Researcher: The target is a DUF1330 domain-containing protein from Gordonia sp.

Target sequence: MELCCLIWATQGNAEGATEYEDEVLALLPDYGGEVVARAIGPGLDDMPHETQFLRLPDQQSLDAYLGDPRRLELNDQREELIERTIVYPVRVTGHR

Starting antibody Fv, numbered sequentially along each chain: VH: EVQLVQSGAEVKKPGESLRISCKGSGYRFTKYDITWVRQMPGKGLEWMGRIDPWILDTNYSPSFQGHVTISADKSISTAYLQWSSLKASDTAMYYCARTLGDDIPALGYWGQGTLVTVSS VL: DIQMTQSPSSLSASVGDRVTITCRASQSIRNSLNWYQQKPGKAPKLLIYAASSLQSGVPSRFSGSGSGTDFTLTISSLQPEDFATYYCQQFGLLTPATFGQGTKVEIK

Backbone model:
């Protein structure tokens, strides 16, 4: 399954949010997952700071990743650094 | 302090409409899903559905799809559960709950419940 | 649809007993399982999430284990306040959830 993840950092925390995402995305391979593409922008007003395209084998792999104890241990940091996340299924297409 | 405060008990007749509410406070209301759970008298918990209060996206249990409507008004930090035509079998306790985290779909915070009684 | 079956439906136990409640999923859910406690007249309370993670404020006598299809909630030494009904719940970020039917723990 392929996912689009939109991530908004809390005010003043763009770099910390990126570092948090670096850490948790490194866990994806343990669940057969990969980062297909990751775009980090300036986070203007209503725009997300990060847009991520992820690929995982199935829904159960996504839920297991979200329940990984290493990820759960970072929840206090996540609550401080991440204002909002939206996750939805997509189809990623190649072009050039 | 995270709190979910639900509207008061309702006594209704079959065929009537009803909307019950769940007001969230002490947190950023639009960050977390609100879930509705039914408990019929003497029975277990039933997951009814949930809403993302920012984009108003909803998911329903197949058992409740088309029978109830879940909605939210972010301007007053309130989620709703609504029936257009109540049945006697809708007599139950209804809970709203918030997830533990926006990426942790465990129901960490619960409202006090709203008892709905539907009888002739 | 994923069905969740708890065992036993009810049990009687004494203070100090080790209590074990099981939950079986109709297909693999890996670790996507929560446990809740509900006392009469009260809202449910989250105990365990992601199969084995203890919620803040929950006593350490509660523990969760298992993955795949078979899960266990254990109370190492039952206390008077632990007489309640316990529910497992399969969950997913993007999918509907399902509760088990419940297990009532009563005073022997």
């Amino acid at each position: 399954m392929e996912l689009c993840c939109l991530i908004w950092a809390t005010q003043g925390n763009a770099e910390g949010a990126t570092e948090y995402e670096d850490e948790v995305l490194a866990l994806l391979p343990d669940y057969g997952g990969e980062v297909v593409a990751r775009a980090i922008g300036p986070g203007l007003d209503d725009m997300p700071h990060e847009t991520q395209f992820l690929r995982l084998p199935d829904q159960q792999s996504l839920d297991a990743y979200l329940g990984d104890p290493r990820r759960l241990e970072l929840n206090d940091q996540r609550e401080e650094l991440i204002e909002r996340t939206i996750v939805y299924p997509v189809r990623v297409t190649g072009h050039r | 302090e995270v709190q979910l405060v639900q509207s008061g008990a309702e006594v209704k007749k079959p065929g009537e409409s009803l909307r019950i509410s769940c007001k969230g406070s002490g947190y950023r209301f639009t960050k977390y899903d609100i879930t509705w759970v039914r408990q019929m008298p003497g029975k277990g918990l039933e997951w009814m559905g949930r809403i993302d209060p920012w984009i108003l996206d909803t998911n329903y249990s197949p058992s409740f799809q088309g029978h109830v409507t879940i909605s939210a008004d972010k301007s007053i930090s309130t989620a709703y559960l609504q029936w257009s035509s109540l049945k006697a079998s809708d007599t139950a306790m209804y809970y709203c709950a918030r997830t533990l985290g926006d990426d942790i779909p465990a129901l960490g915070y619960w409202g006090q419940g709203t008892l709905v009684t539907v009888s002739s | 649809d994923i069905q969740m079956t708890q065992s036993p439906s009810s049990l009687s136990a004494s203070v100090g007993d080790r209590v074990t409640i099981t939950c079986r999923a109709s297909q693999s859910i890996r670790n996507s399982l929560n446990w809740y406690q509900q006392k009469p007249g009260k809202a449910p309370k989250l105990l365990i999430y992601a199969a084995s993670s203890l919620q803040s404020g929950v006593p350490s006598r509660f523990s969760g284990s298992g993955s795949g299809t078979d899960f266990t909630l254990t109370i190492s030494s039952l206390q008077p306040e632990d007489f309640a009904t316990y529910y497992c719940q399969q969950f997913g970020l993007l999918t509907p959830a399902t509760f088990g039917q419940g297990t009532k723990v009563e005073i022997k």

Modeller: All structures and outcomes here are computed rather than measured, with each effect judged by scoring a predicted interface.

Researcher: The first swap is light L94S in CDR-L3, where the leucine rests against target L62. What happens?

Modeller: The predicted effect is negative, so the starting design remains the template, the best so far, on which each variant is built. The serine lies against target Q59 instead, and neighbouring light L93 loses target V87. A small polar side chain probably covers this hydrophobic patch less well.

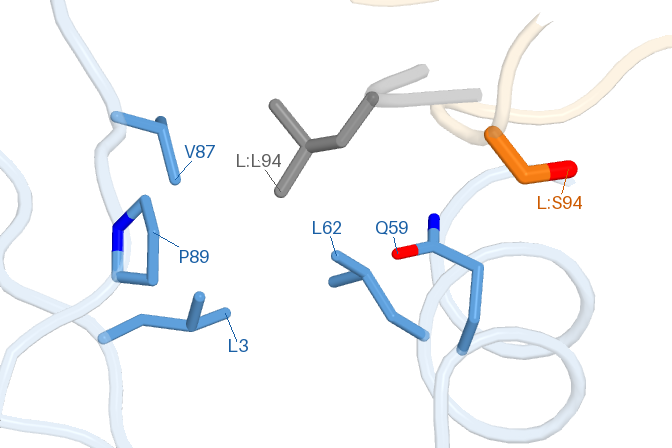
Light L94S beside target L3, Q59, L62, V87 and P89, with the old side chain in gray, the new one in orange and target residues in blue. In every panel, a dashed line is a polar contact in that particular model; the text goes by what most predictions agree on, which may be fewer bonds.

Researcher: What about heavy T30N + heavy Y32I in CDR-H1? The threonine grazes target R84, and the tyrosine hydrogen-bonds to target E79.

Modeller: The pair is predicted to be harmless but no help, and the template stays. Heavy N30 gains a backbone hydrogen bond with target R84, while heavy I32 has no lasting contact and heavy R28 loses its bond to the target E79 backbone. The gain and losses may cancel.

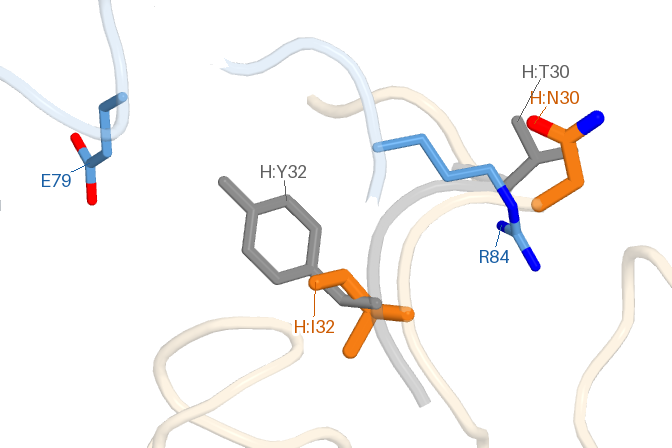
Heavy T30N + heavy Y32I, with target E79 and R84.

Researcher: Light A97G removes a methyl group from a CDR-L3 residue that makes no consistent contact with the target.

Modeller: That variant outperforms in silico and becomes the template. The glycine makes no lasting contact either, but light S32 now meets target D63, while light A50 leaves target G67 and heavy R28 loses its bond to the target E79 backbone. Glycine's flexibility may let the loop settle differently, though the contacts give no clear explanation.

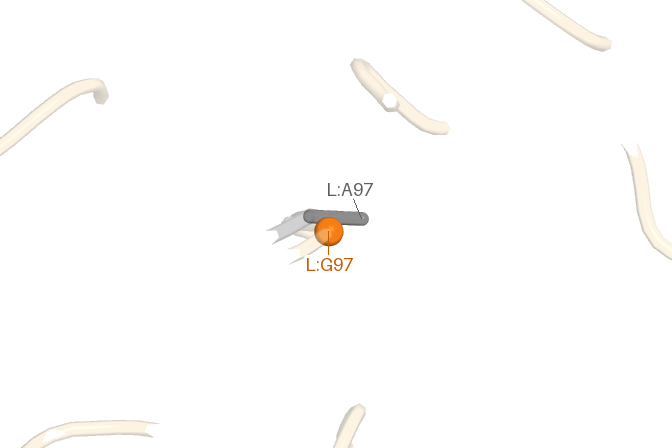
Light A97G, with no target residue near enough to be drawn.

Researcher: In CDR-L2, light S53 only brushes target L72. How does light S53T fare?

Modeller: It scores about level, so it is not kept. Threonine's extra methyl probably helps it reach target L72, and light A50 regains target G67, but light S32 loses target D63. This looks like an even trade of small contacts.

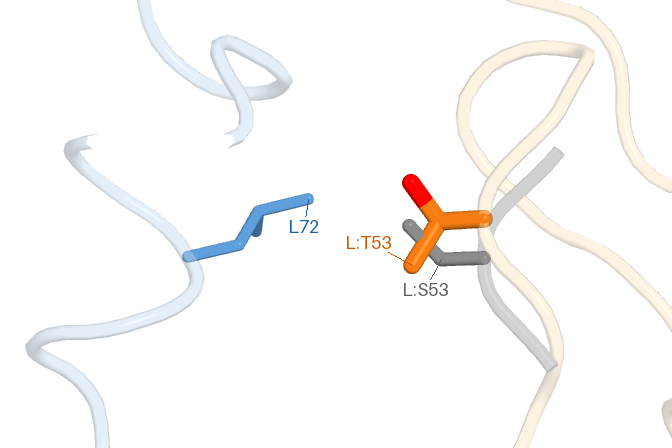
Light S53T beside target L72.

Researcher: Take light R30I + light F91D. The CDR-L1 arginine lies against target Q60 and A64 and hydrogen-bonds to target S61. The CDR-L3 phenylalanine has no regular partner on the target.

Modeller: The predicted effect is neutral, leaving the template as it is. Isoleucine keeps the packing without the hydrogen bond, and the aspartate just reaches target D63. Packing may matter more than charge at light position 30, although the second swap could mask a loss.

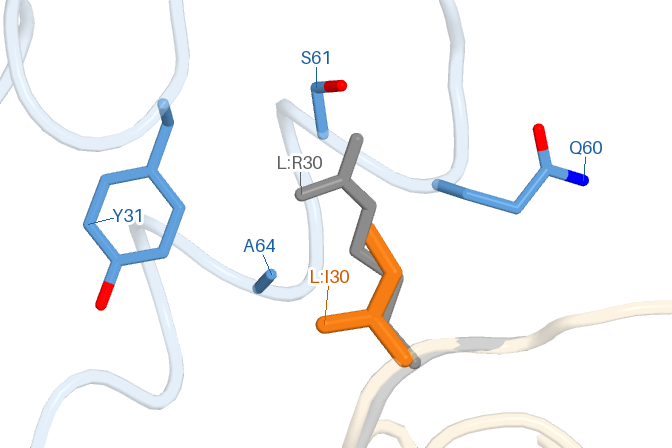
Light R30I, with target Y31, Q60, S61 and A64.

Researcher: And heavy W54D + light S28D? The CDR-H2 tryptophan leans on target R84, while the CDR-L1 serine skims target Q60.

Modeller: Together they are predicted to strengthen binding, and both enter the template. Heavy D54 stays against target R84 and adds a salt bridge to it, while light D28 still only skims target Q60. The new charge pair is a plausible reason, but neither swap is tested alone.

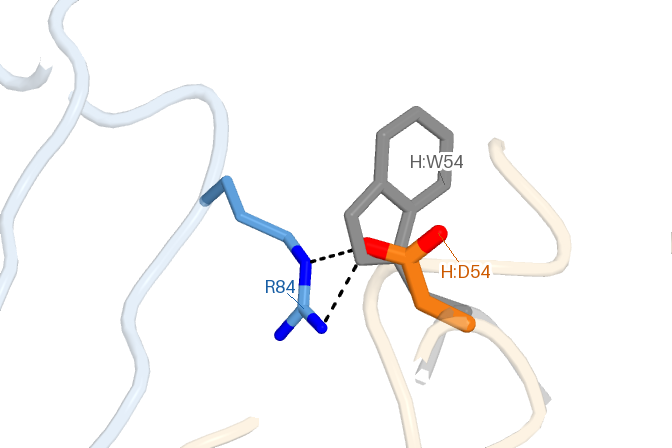
Heavy W54D beside target R84.

Researcher: In CDR-H3, heavy G101 lightly touches target E79, and heavy D103 forms salt bridges with target R71 and R78. What does heavy G101N + heavy D103Y do?

Modeller: It is inferior by the score and is dropped. The tyrosine spreads across target L66, R71, L72 and R78 and hydrogen-bonds to target N75, while the asparagine makes only glancing contacts. Both salt bridges vanish, and heavy I104 shifts from target L72 to L66. The added bulk or the loss of a flexible glycine may disturb the loop.

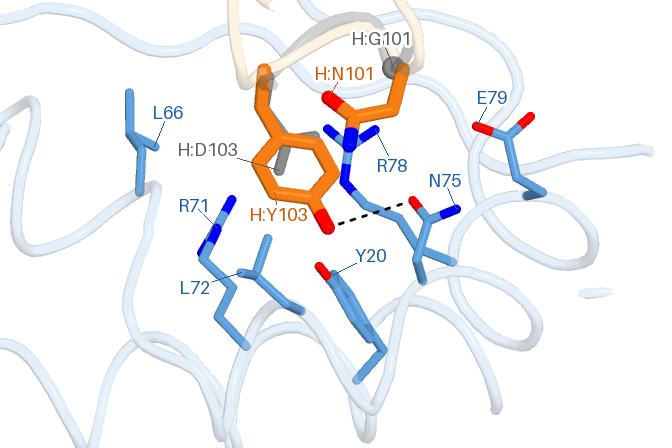
Heavy G101N + heavy D103Y among target Y20, L66, R71, L72, N75, R78 and E79.

Researcher: Light Y49 is a framework residue sitting against target L72. What follows from light Y49H?

Modeller: Binding is predicted to weaken sharply, so the tyrosine stays. Histidine still meets target L72, and the contacts do not account for so large a drop. Perhaps its smaller, more polar ring shields the leucine less well.

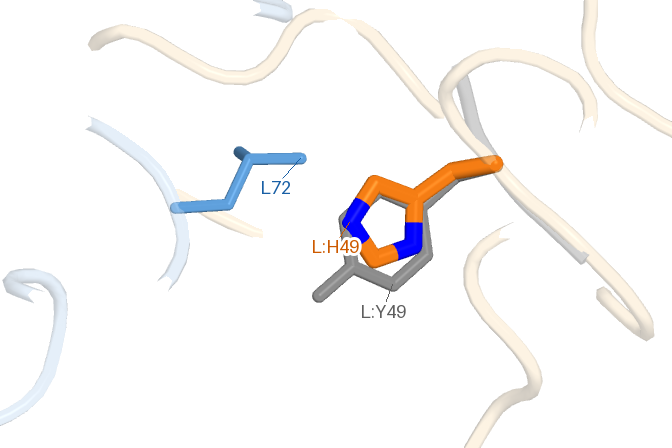
Light Y49H beside target L72.

Researcher: Heavy T30E changes the threonine that grazes target R84, this time alone.

Modeller: The predicted effect is strongly negative, and the template is unchanged. The glutamate finds no stable partner, and light L93 and L94 lose target V87 and L62, respectively. Since asparagine is tolerated here in a pair, charge may be the problem: this loop faces the acidic target residues E79 and E83.

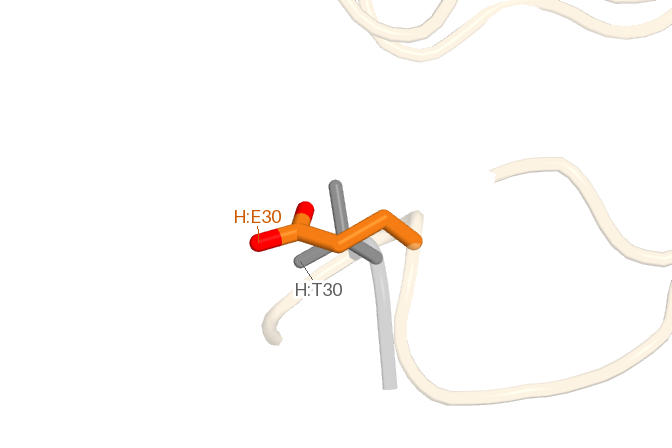
Heavy T30E, with no target residue close enough to appear.

Researcher: Nearby, heavy R28 lies against target E83, forms a salt bridge with it and hydrogen-bonds to the target E79 backbone. What about heavy R28Y?

Modeller: It underperforms in silico, so the arginine is retained. Tyrosine holds none of those contacts. A long, positively charged side chain seems better suited to this acidic patch than a neutral ring.

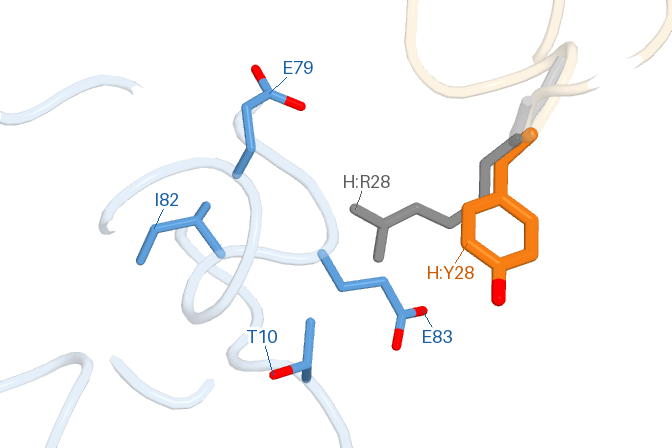
Heavy R28Y, with target T10, E79, I82 and E83.

Researcher: Light L93 in CDR-L3 rests on target L66 and V87 and has a backbone hydrogen bond with target D63. How does light L93Y compare?

Modeller: It is superior by the score and becomes the template. Tyrosine preserves those contacts and adds a backbone hydrogen bond with target Q59, although light L94 loses target L62. The ring may cover the hydrophobic patch while placing the loop's backbone more favorably.

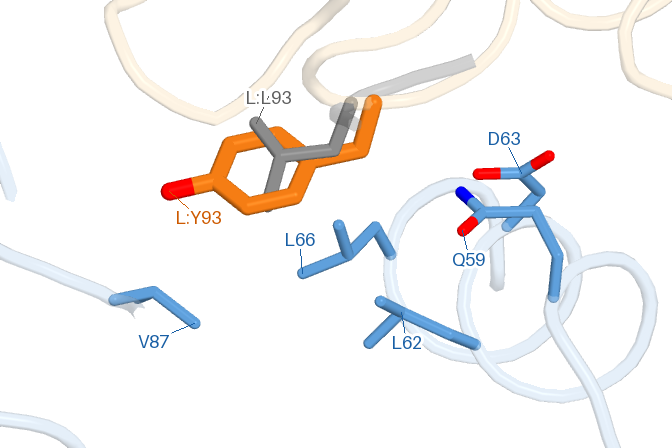
Light L93Y among target Q59, L62, D63, L66 and V87.

Researcher: Heavy T30S + heavy D103L replaces the threonine near target R84 and the aspartate bridging target R71 and R78. What is the result?

Modeller: There is little predicted change, and the swaps are not adopted. Serine still grazes target R84, while leucine gives up the salt bridges and nestles against target L66 and R78. Hydrophobic packing may make up for them, which suggests that lost charge alone does not explain the variant containing heavy D103Y.

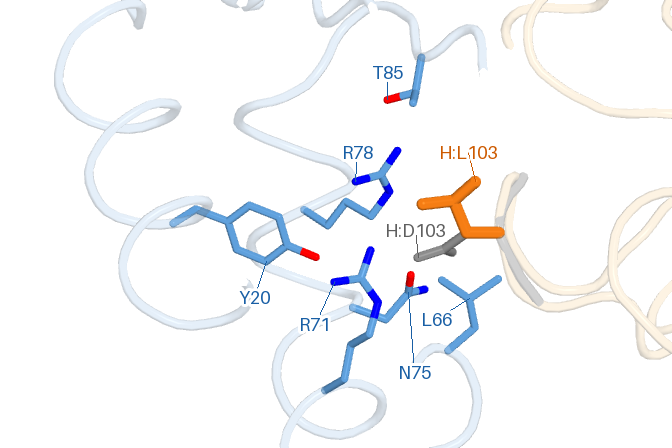
Heavy D103L, with target Y20, L66, R71, N75, R78 and T85.

Researcher: Consider heavy I104N + light L94F. The CDR-H3 isoleucine presses on target L72, and the light-chain leucine now only brushes target V87.

Modeller: This pair is predicted to be very harmful and is discarded. Phenylalanine reaches target M1, L3, Q59, L62, V87 and P89, but asparagine hardly meets target L72. Heavy D52 also loses its salt bridge with target R84, and light Y93 its bond to target Q59. Uncovering target L72 could be responsible, as could crowding by the new ring.

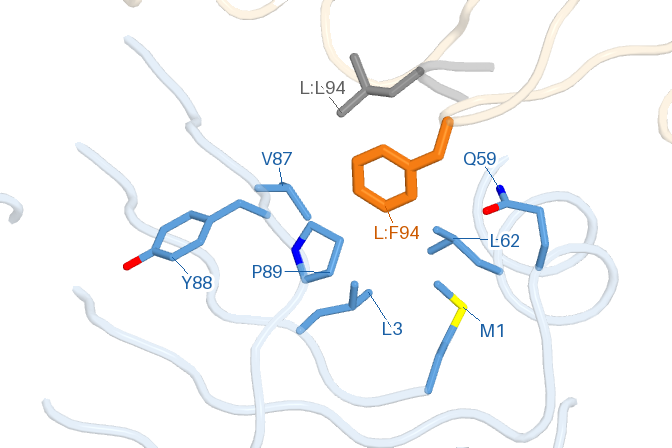
Light L94F among target M1, L3, Q59, L62, V87, Y88 and P89.

Researcher: What of heavy D102Y + light R30Y? The CDR-H3 aspartate pairs with target R78 while sitting near the like charge of target E79. The arginine lies along target Q60 and A64.

Modeller: The variant underperforms badly in silico, so the template stands. Heavy Y102 rests on target R78 and T85 and hydrogen-bonds to the latter's backbone, and light Y30 meets target Y31 and A64. The salt bridges from heavy D102 to target R78 and heavy D52 to target R84 are gone. Those losses may outweigh the new packing, but neither swap can be singled out.

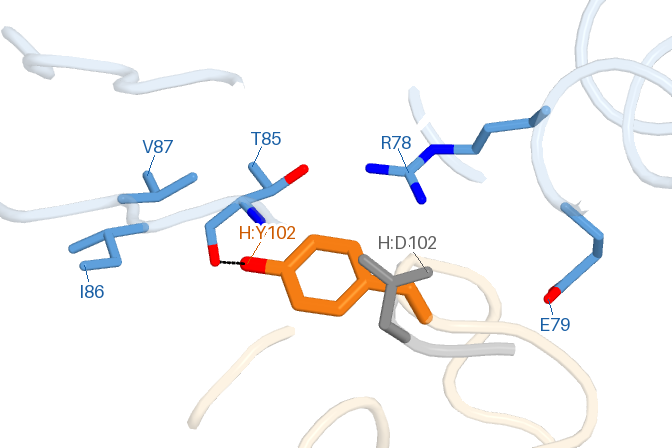
Heavy D102Y, with target R78, E79, T85, I86 and V87.

Researcher: Heavy D54Y puts a ring back where the aspartate forms a salt bridge with target R84.

Modeller: It is predicted to be harmless, with no gain, so the aspartate stays. Tyrosine lies against target R84 and I86, and both heavy positions 52 and 54 lose their bridges to that arginine. Packing apparently can replace charge pairing here, another reason for caution in crediting heavy W54D alone for the earlier gain.

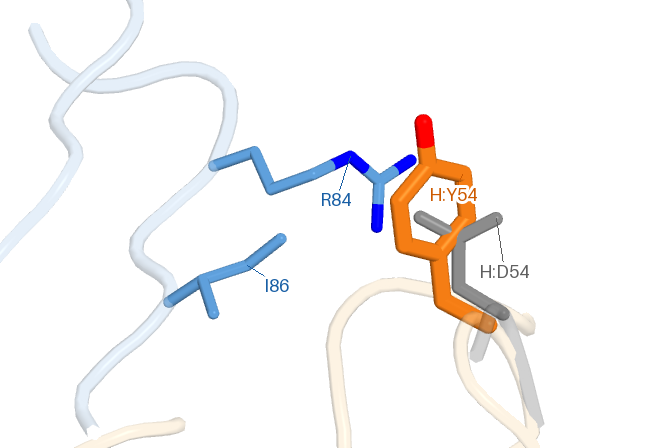
Heavy D54Y beside target R84 and I86.

Researcher: In CDR-H1, heavy K31 forms a salt bridge with target E79, hydrogen-bonds to the target I82 backbone and touches target E83. What does heavy K31M give?

Modeller: A large predicted loss, and the lysine is kept. Methionine only skims target R78, I82 and E83, and heavy D52 loses its bridge to target R84. It has a similar length but no charged amino group, so that group probably anchors the lysine here.

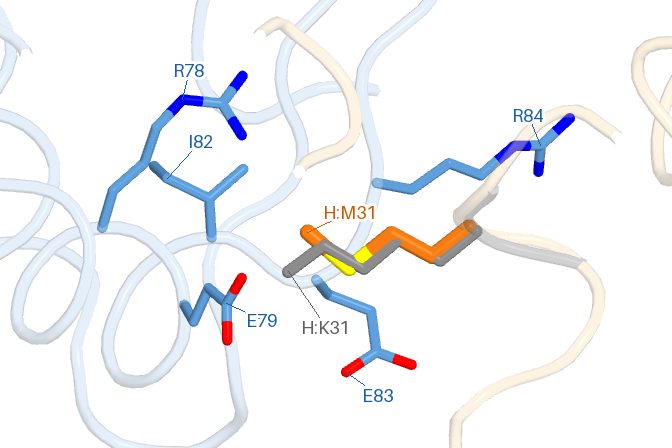
Heavy K31M, with target R78, E79, I82, E83 and R84.

Researcher: Heavy D102E + light Y93L lengthens the acid paired with target R78 and restores leucine where tyrosine contacts target Q59, D63, L66 and V87. How does it score?

Modeller: The predicted effect is negative, and neither swap is carried forward. Glutamate bridges both target R78 and R84 and bonds to the target T85 backbone, while leucine loses target Q59 and V87. Given the earlier result for light L93Y alone, the reversal is a likely cause. The glutamate's own effect remains unknown.

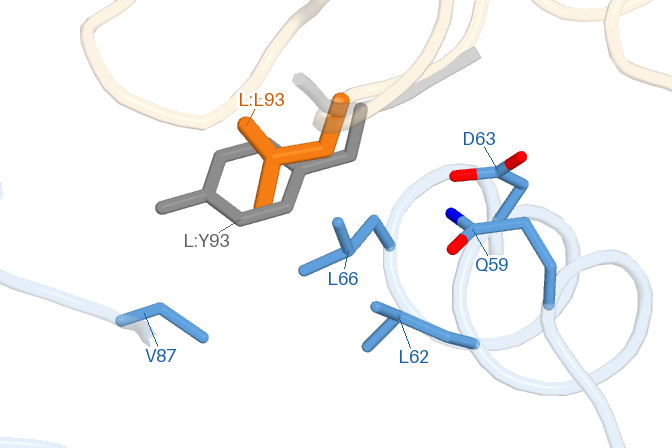
Light Y93L among target Q59, L62, D63, L66 and V87.

Researcher: Light A50 in CDR-L2 makes faint contact with target G67 and L72. What happens with light A50P?

Modeller: It is predicted to weaken binding, so the alanine remains. Proline sits more firmly against both residues, but light N31 loses its hydrogen bond to the target G67 backbone. The rigid ring may disturb the local fit by more than the packing repays.

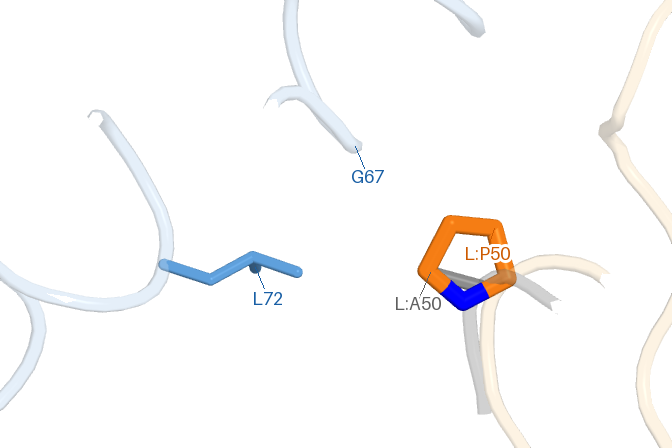
Light A50P beside target G67 and L72.

Researcher: Which design is best overall?

Modeller: The one carrying heavy W54D + light S28D + light L93Y + light A97G. It is far superior to the start by the score, and its interface is predicted with confidence.

Its sequence: VH: EVQLVQSGAEVKKPGESLRISCKGSGYRFTKYDITWVRQMPGKGLEWMGRIDPDILDTNYSPSFQGHVTISADKSISTAYLQWSSLKASDTAMYYCARTLGDDIPALGYWGQGTLVTVSS VL: DIQMTQSPSSLSASVGDRVTITCRASQDIRNSLNWYQQKPGKAPKLLIYAASSLQSGVPSRFSGSGSGTDFTLTISSLQPEDFATYYCQQFGYLTPGTFGQGTKVEIK

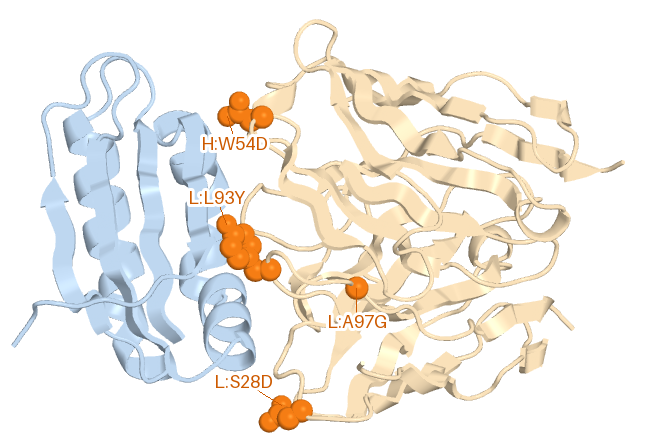
The whole final complex, with the target in pale blue, the binder in pale orange and side chains that differ from the start as orange spheres.

Researcher: What does this target want from a binder?

Modeller: The predictions favor long, positive side chains at heavy 28 and especially heavy 31, facing target E79 and E83, and disfavor glutamate between them at heavy 30. They also favor tyrosine at light 49 against target L72, tyrosine at light 93 over target L66 and V87, and glycine at light 97, away from direct contact. A hydrophobic residue at heavy 104 probably helps cover target L72, though that evidence comes from a paired swap.

Aspartates at heavy 52, 54, 102 and 103 meet the target's arginines R71, R78 and R84, with some latitude: tyrosine at heavy 54 scores about the same, as does leucine at heavy 103 in a pair. The predictions argue against serine at light 94, proline at light 50 and histidine at light 49. They also caution against adding bulk just to touch more of the target, since several variants gain packing yet score lower as existing contacts give way.